A helical surface that mixes glutamates with leucines poses a double problem: a binder has to cover the greasy side chains while giving the charged ones polar partners or access to water. The target here, a DUF904 domain-containing protein from Bradyrhizobium, presents such a surface, and the binder is an antibody Fv.

Target sequence: MDELRQIELDVVDGERRLAELEALLIELKQLNEDTTKVQAEFEVTRKNQLDREQSRQRLLSLLHP

Starting design: VH: QVQLVQSGAEVKKPGSSVKVSCKVSGGISIYYGTNWVRQAPGQGLEWMGRIRRFLGTTNYAQKFQGRVTITADESTSTAYMELSSLRSEDTAVYYCARSEGGPHLDIWGQGTMVTVSS VL: DIQMTQSPSSLSASVGDRVTITCQASQDISNNLNWYQHKPGKAPNLLISDASTLQTGVPSRFSGSGSGTHFTFTISSLQPEDIATYYCQHPGSGRRTTFGQGTKLEIK

This is the structural model for those sequences.
């Protein structure tokens, strides 16, 4: 139960971080600034978010066979 | 719901420094920039600079380069603007502001009046 | 840096009038121009982003248009609560931002 609650909190946090990175990418593109570092961070954050979502699904499967 | 709450009004003598704080509800994002804008009496809005912690960058308007220092403290969710070598022309309301999408400034603090007088 | 020039610097109009404010950029900025309302004793308020995109909760009497170097902000029917100074703003190229000088709007 605590593990599922923690992963759910981590998923919500990951959604927020992806939204913030997308907003920064939009800002940098409009300002004609280099986006390389933000694009790299976005990809890492997206991959980590997919892993968290997959872990949540595995936990839900174990609780509701 | 992001809110920016600034420190109170200040009265300063010429040659001194002022440090204005800006507390960000929900925490300081390392990704979003915190911008500082001022307005002197009878004058327009004037952008002073911005800090973006993730990029490791601080950008200052040329006019303020060398006198302004913008910092942020993530543990207290607070950004700061320090202006040194104050002159009477620095009498103004100072605002912090940020965006939640794109380069426009859609969230503003309430402003901090700084008066510089002998 | 890109310079923004607003016209007029001040304006008096009657309730119900159509009000037009212009902003000229020193070079082509595409649609990268925002409009702010600033009332004394309050923080500035973003009304329009990207030349013509009306912000949520902003009355439909406000509008913006233009691209390139010439931009227009319009209040279709002036209301008493619209007394303010209005600013155009280009977010800037090269990590800096520039406001216009402002247009002070008063009721006759």
């Amino acid at each position: 139960m605590d593990e599922l609650r923690q992963i759910e909190l981590d998923v919500v946090d990951g959604e927020r971080r992806l939204a913030e990175l997308e907003a920064l990418l939009i800002e940098l593109k409009q300002l004609n600034e280099d986006t390389t570092k933000v694009q790299a961070e976005f990809e890492v954050t997206r991959k980590n978010q997919l892993d968290r979502e997959q872990s949540r699904q595995r936990l839900l499967s174990l609780l509701h066979p | 719901q992001v809110q920016l709450v600034q420190s109170g009004a200040e009265v300063k003598k010429p040659g001194s420094s002022v440090k204005v704080s800006c507390k960000v509800s929900g925490g300081i994002s390392i990704y979003y920039g915190t911008n500082w804008v001022r307005q002197a009496p009878g004058q327009g809005l004037e952008w002073m600079g911005r800090i973006r912690r993730f990029l490791g960058t601080t950008n200052y308007a040329q006019k303020f380069q060398g006198r302004v220092t913008i910092t942020a403290d993530e543990s207290t969710s607070t950004a700061y603007m320090e202006l040194s070598s104050l002159r009477s022309e620095d009498t103004a309301v100072y605002y912090c502001a940020r965006s939640e999408g794109g380069p426009h400034l859609d969230i503003w603090g309430q402003g901090t009046m700084v008066t510089v007088s002998s | 840096d890109i310079q923004m020039t607003q016209s007029p610097s001040s304006l008096s109009a009657s309730v119900g009038d159509r009000v037009t404010i212009t902003c000229q950029a020193s070079q082509d900025i595409s649609n990268n121009l925002n409009w702010y309302q600033h009332k004394p004793g309050k923080a500035p308020n973003l009304l329009i982003s990207d030349a013509s995109t009306l912000q949520t909760g902003v009355p439909s009497r406000f509008s913006g248009s233009g691209s390139g170097t010439h931009f227009t902000f319009t209040i279709s029917s002036l209301q008493p609560e619209d007394i303010a100074t209005y600013y155009c703003q280009h977010p800037g190229s090269g990590r800096r931002t520039t406001f216009g000088q402002g247009t002070k709007l008063e009721i006759k």

Every structure and every statement about binding below comes from computation, not experiment. Residues are numbered sequentially along each chain, without an antibody numbering scheme.

At the outset, heavy-chain Ser29, Tyr31 and Tyr32 gather around target Glu20, while heavy-chain Arg52 pairs with target Glu27 and Glu33. Heavy-chain Phe54, Leu55 and Pro103 supply nonpolar contact. Each variant is built on the best design so far, called the reference, and compared with it.

## Variant 1: leucine and isoleucine

What happens with heavy-chain Phe54→Leu + light-chain Ser93→Ile? The pair is predicted to be harmful. In the reference, Phe54 of CDR-H2 lies against target Lys37, Val38 and Glu41, and its backbone hydrogen-bonds to Lys37; Ser93 of CDR-L3 only grazes target Leu31. The variant has no reliable pose. Leucine may cover less of that patch than a ring, but either mutation could be responsible.

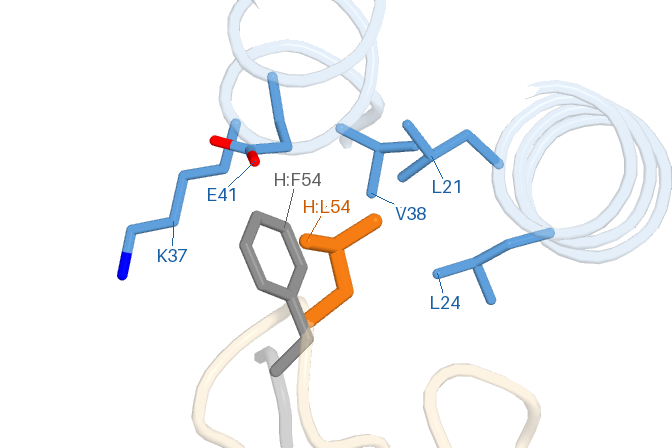
Heavy-chain Phe54→Leu near target Lys37, Val38 and Glu41, with the old side chain gray, the new one orange and target residues blue. Throughout, dashed lines are the polar contacts of just the one model drawn; only those that persist from model to model count as bonds in the text.

## Variant 2: three loops at once

How does heavy-chain Phe54→Ile + heavy-chain Gly102→Ala + light-chain Arg95→Asn fare? It is predicted to be harmful, and its placement is uncertain. Another aliphatic residue replaces the ring, a methyl group appears where CDR-H3 skims target Ala23, Glu27 and Gln30, and the arginine resting on target Glu33 goes. These effects cannot be separated.

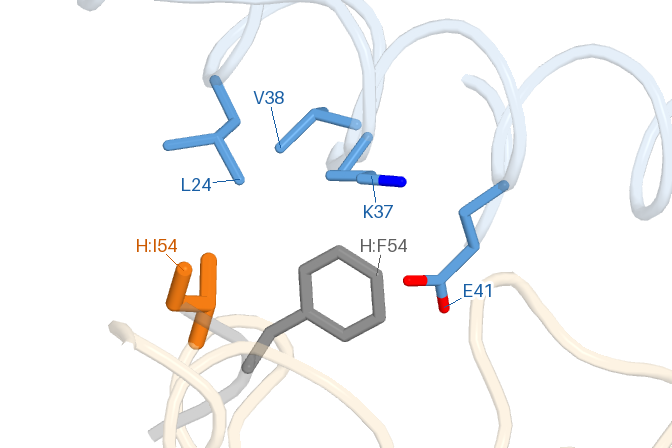
Heavy-chain Phe54→Ile with target Leu24, Lys37, Val38 and Glu41.

## Variant 3: moving aromatic bulk

What about heavy-chain Tyr31→Trp + Phe54→Leu + Gly101→Phe? This set is predicted to be harmful. Tyr31 of CDR-H1 normally leans on target Glu20 and Leu21, and Gly101 brushes target Ala23. With no dependable pose, crowding by the new rings is only a guess, especially as Phe54 is also replaced.

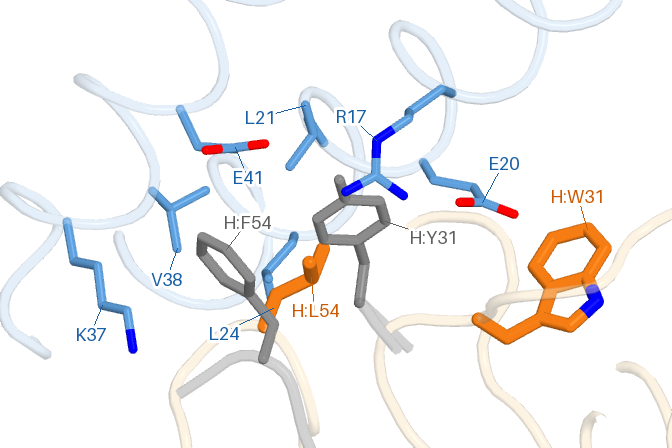
Heavy-chain Phe54→Leu and Tyr31→Trp with target Glu20, Leu21, Lys37, Val38 and Glu41.

## Variant 4: arginine and proline

Where does heavy-chain Arg52→Val + Pro103→His lead? The result is predicted to be harmful, with no clear docking position. Valine cannot make the salt bridges from Arg52 to target Glu27 and Glu33. Histidine replaces a compact CDR-H3 ring seated against target Glu27, Gln30 and Leu31. Either change might suffice.

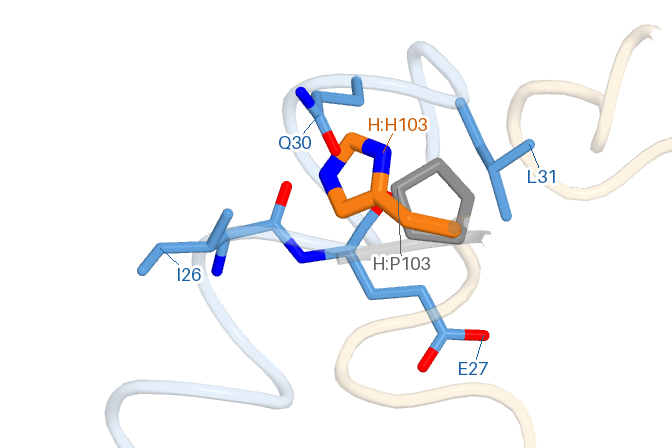
Heavy-chain Pro103→His, overlaid on the reference pose, with target Glu27, Gln30 and Leu31.

## Variant 5: heavy-chain position 50

What does heavy-chain Arg50→Phe do alone? It is predicted to be harmful. This CDR-H2 arginine makes only slight contact with target Glu27 and Glu33, yet the variant cannot be placed with confidence. Positive charge near those carboxylates probably matters even without close pairing, though a ring might also disturb the antibody itself.

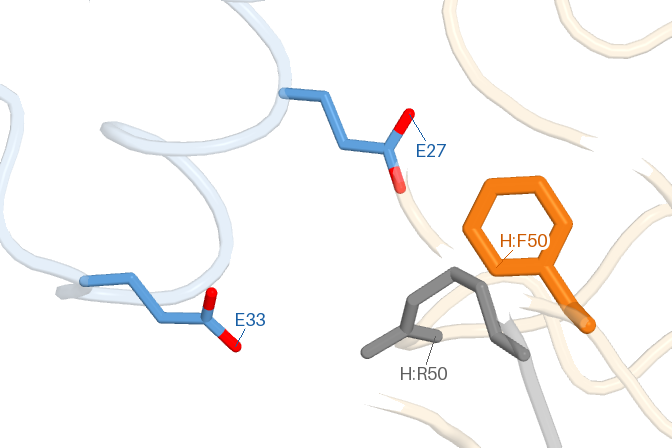
Heavy-chain Arg50→Phe with target Glu27 and Glu33.

## Variant 6: larger residues in CDR-L3

How does the complex take light-chain Pro91→Leu + Ser93→Arg? Together they are predicted to be harmful. Both original residues sit at the fringe of target Leu31, and no convincing pose emerges for their replacements. Losing the proline may reshape the loop, or the longer side chains may lack room.

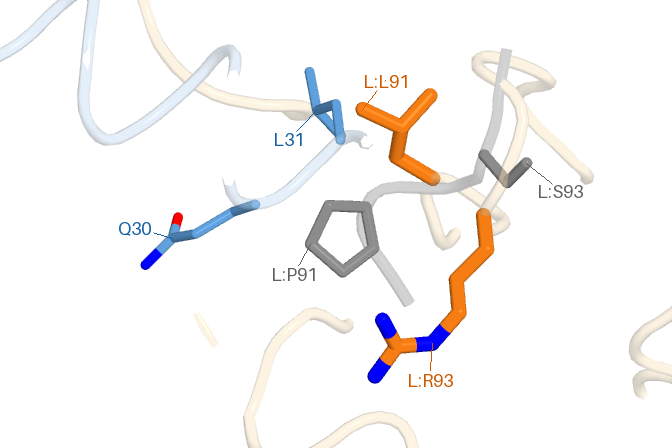
Light-chain Pro91→Leu and Ser93→Arg with target Gln30 and Leu31.

## Variant 7: both third loops

And heavy-chain Gly102→Arg + light-chain Pro91→Ile + light-chain Gly92→Ile? The combination is predicted to be harmful, leaving the binding mode unresolved. Arginine near target Glu27 and isoleucines near target Leu31 look chemically sensible. However, glycine and proline often set a loop's shape, which may outweigh such matches.

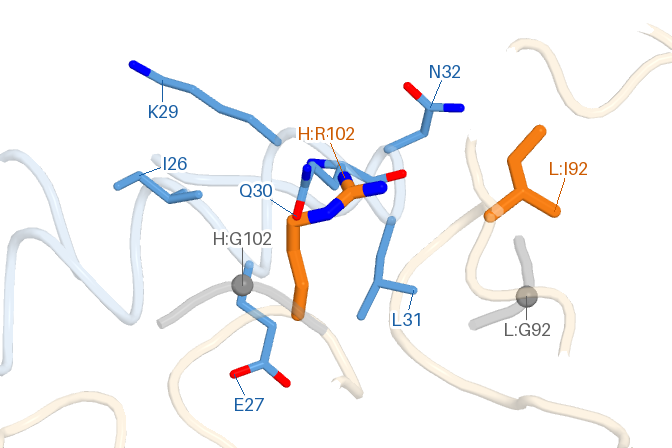
Heavy-chain Gly102→Arg and light-chain Gly92→Ile, overlaid on the reference pose, with target Ile26, Glu27, Gln30 and Leu31.

## Variant 8: heavy-chain position 102

What follows from heavy-chain Gly102→Ser by itself? Even this small mutation is predicted to be harmful, and the pose becomes uncertain. Gly102 passes close to target Ala23, Glu27 and Gln30. The loop may need its flexibility or its lack of a side chain, which would also fit the alanine and arginine variants.

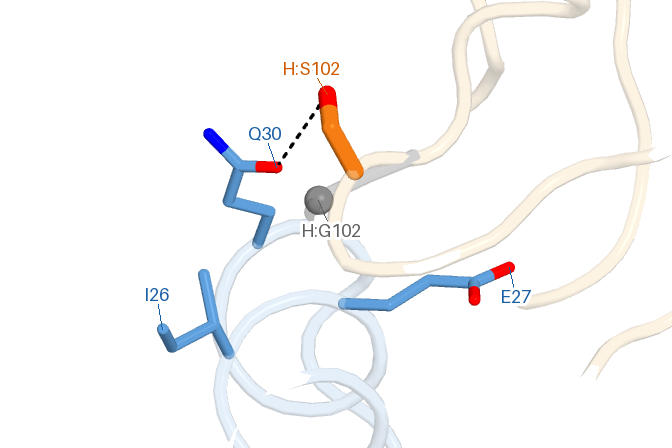
Heavy-chain Gly102→Ser with target Ile26, Glu27 and Gln30.

## Variant 9: a mutation in CDR-L1

What is the effect of light-chain Asn32→Leu? It is predicted to be helpful, and this variant becomes the reference. Leucine touches target Gln30 as lightly as asparagine does, but light-chain Pro91 now rests properly against target Leu31. The benefit may be indirect, with a nonpolar neighbor helping CDR-L3 settle.

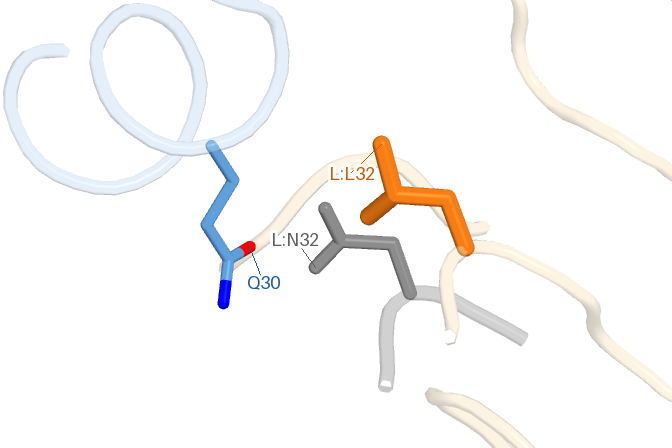
Light-chain Asn32→Leu with target Gln30.

## Variant 10: serine to arginine

How does heavy-chain Ser29→Arg turn out? It is predicted to be very harmful. Ser29 of CDR-H1 hydrogen-bonds to target Glu20, and the variant yields no trustworthy pose. Arginine complements glutamate in charge, but it is probably too long for a spot that a short hydroxyl side chain already reaches.

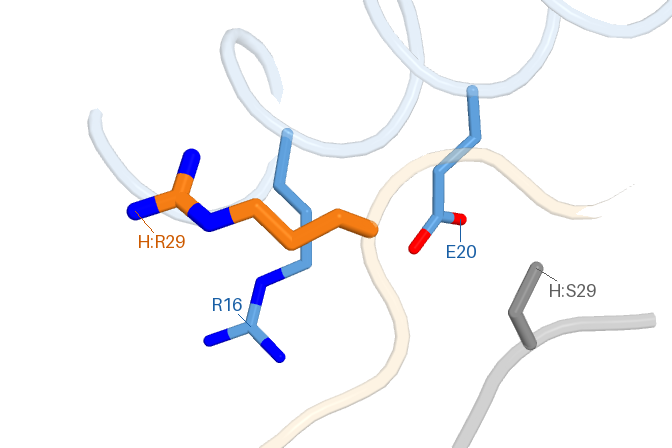
Heavy-chain Ser29→Arg, overlaid on the reference pose, with target Arg16 and Glu20.

## Variant 11: arginine to tryptophan

What comes of heavy-chain Arg52→Trp? The swap is predicted to be strongly harmful, with no settled pose. Tryptophan is bulky and neutral, so it cannot replace the salt bridges to target Glu27 and Glu33. Taken with the valine variant, this suggests that the position needs its positive charge.

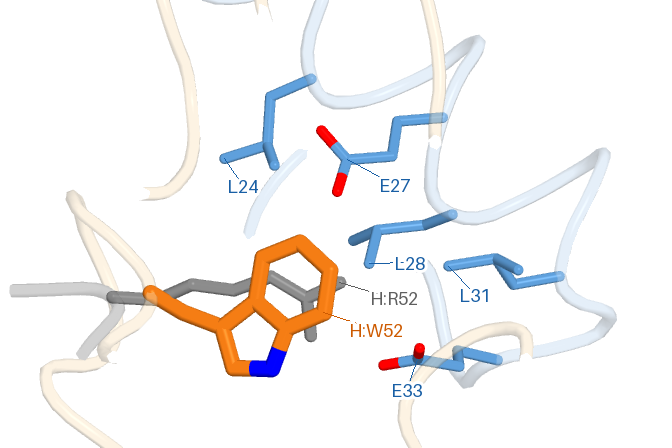
Heavy-chain Arg52→Trp, overlaid on the reference pose, with target Glu27, Leu28, Leu31 and Glu33.

## Variant 12: two threonines and an arginine

What about heavy-chain Thr34→Leu + heavy-chain Ser99→Thr + light-chain Arg95→Asn? The trio is predicted to be helpful, and all three mutations enter the reference. Thr99 of CDR-H3 hydrogen-bonds to target Glu27, whereas serine has no steady contact; its extra methyl group may orient the hydroxyl. Positions 34 and 95 have no lasting target contact before or after, Arg95 having already left Glu33. The new bond is a plausible explanation, but no variant isolates it.

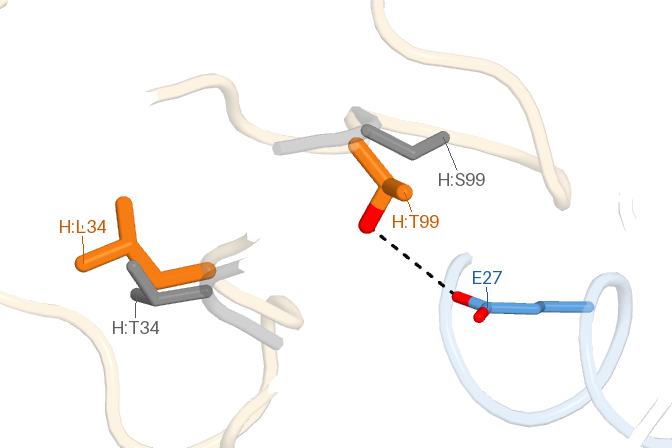
Heavy-chain Ser99→Thr and Thr34→Leu with target Glu27.

## Variant 13: two valines and a glycine

Where does heavy-chain Thr99→Val + heavy-chain Pro103→Val + light-chain Ser93→Gly leave the design? It is predicted to be severely harmful, and no credible pose remains. Thr99 and Ser93 lose the hydroxyls suited to their hydrogen bonds with target Glu27 and, by now, Glu33. Pro103 also gives up its ring beside target Gln30 and Leu31, so the blame cannot be assigned.

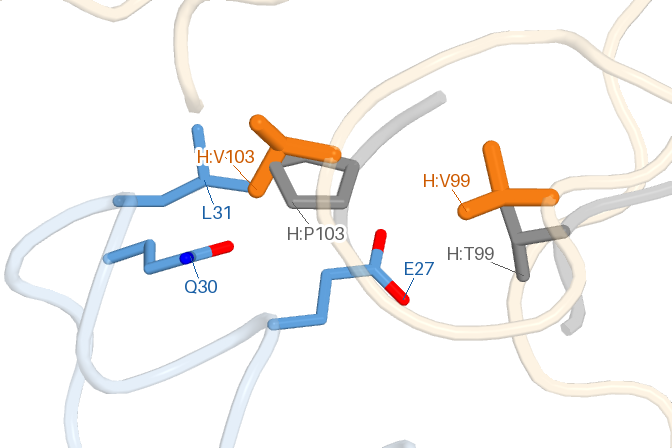
Heavy-chain Pro103→Val and Thr99→Val with target Glu27, Gln30 and Leu31.

## Variant 14: arginine, aspartate and alanine

How does heavy-chain Tyr31→Arg + heavy-chain Glu100→Asp + light-chain Pro91→Ala compare? It is predicted to be very harmful, and its pose is undetermined. Tyr31 now spans target Arg17, Glu20, Leu21 and Leu24, where arginine would bring charge toward leucines and another arginine. Pro91's fit against target Leu31 is also at stake, while Glu100 merely skims target Ala23. Any of the mutations may contribute.

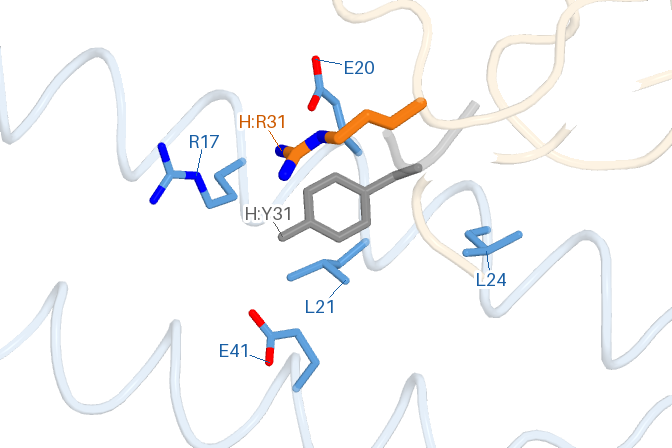
Heavy-chain Tyr31→Arg, overlaid on the reference pose, with target Arg17, Glu20, Leu21 and Leu24.

## Variant 15: phenylalanine and proline

What do heavy-chain Ile28→Phe + Arg53→Pro bring? They are predicted to be helpful, and both are carried into the reference. Neither position has steady target contact before or after. Elsewhere, heavy-chain Leu55 regains contact with target Lys37, heavy-chain Thr99 nestles against target Glu27, and the backbone of light-chain Gly94 hydrogen-bonds to target Glu33. One or both mutations may adjust the shapes of CDR-H1 and CDR-H2.

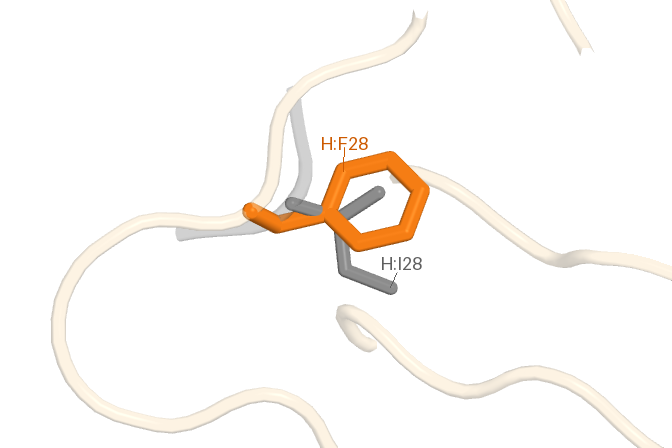
Heavy-chain Ile28→Phe, with no target residue close enough to be drawn.

## Variant 16: tyrosine to valine

What changes with heavy-chain Tyr31→Val? The mutation is predicted to be harmful. Valine meets target Ala23 and Leu24 in place of tyrosine's Arg17, Glu20 and Leu21. Heavy-chain Ile30 reaches target Leu21, Arg50 forms a salt bridge with target Glu33, and Arg52 meets target Leu28. However, heavy-chain Tyr32 loses its hold on target Glu20, and Phe54 no longer lies against Lys37 and Val38. The tyrosine seems to help position the wider interface.

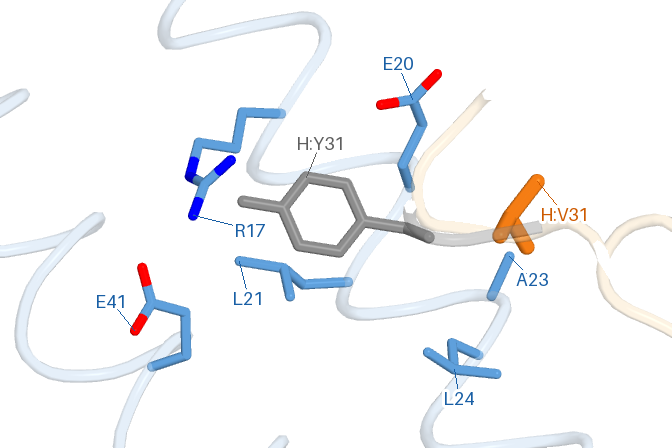
Heavy-chain Tyr31→Val with target Arg17, Glu20, Leu21, Ala23 and Leu24.

## Variant 17: proline to threonine

What does heavy-chain Pro103→Thr do on its own? It is predicted to be highly harmful, with no reliable placement on the target. Proline both constrains CDR-H3 and fits against target Glu27, Gln30 and Leu31. Threonine, like histidine and valine before it, probably cannot do both jobs.

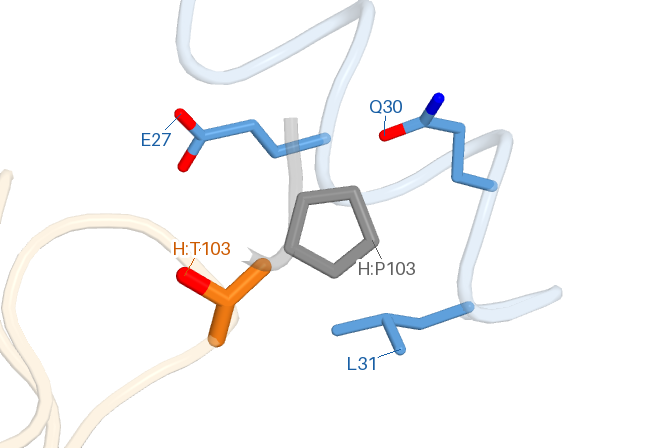
Heavy-chain Pro103→Thr with target Glu27, Gln30 and Leu31.

## What this target asks of a binder

The best design is variant 15, which carries heavy-chain Ile28→Phe + Thr34→Leu + Arg53→Pro + Ser99→Thr and light-chain Asn32→Leu + Arg95→Asn. Its predicted binding is far better than that of the starting design, although the modelled interface is only moderately confident.

Final design: VH: QVQLVQSGAEVKKPGSSVKVSCKVSGGFSIYYGLNWVRQAPGQGLEWMGRIRPFLGTTNYAQKFQGRVTITADESTSTAYMELSSLRSEDTAVYYCARTEGGPHLDIWGQGTMVTVSS VL: DIQMTQSPSSLSASVGDRVTITCQASQDISNLLNWYQHKPGKAPNLLISDASTLQTGVPSRFSGSGSGTHFTFTISSLQPEDIATYYCQHPGSGNRTTFGQGTKLEIK

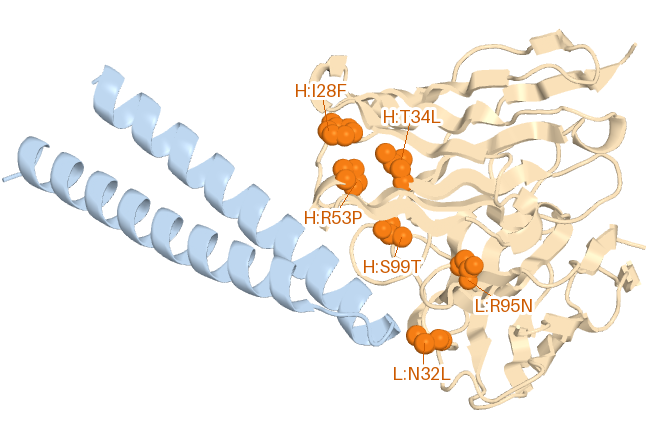
The whole final complex, with the target pale blue, the binder pale orange and side chains that differ from the start as orange spheres.

The predictions favor meeting each target glutamate with a partner of suitable reach. Glu20 takes a short hydroxyl from heavy-chain Ser29. Glu27 and Glu33 share heavy-chain Arg52, with Arg50 nearby; heavy-chain Thr99 adds a hydrogen bond to Glu27, and the backbone of light-chain Gly94 adds one to Glu33. Target Gln30 lies against light-chain Leu32 and hydrogen-bonds to light-chain Asp50.

For nonpolar contact, they favor heavy-chain Tyr31 over target Arg17, Glu20 and Leu21, heavy-chain Pro103 against target Leu31, and heavy-chain Leu55 against target Leu28 and Lys37. Heavy-chain Phe54 also appears worth keeping over target Lys37, Val38 and Glu41, though it is never mutated alone.

They argue against replacing heavy-chain Arg50 or Arg52 with hydrophobic residues, putting a long side chain at Ser29, shrinking Tyr31, or altering Gly102 and Pro103. The predicted gains come from keeping these anchors and adjusting the residues around them.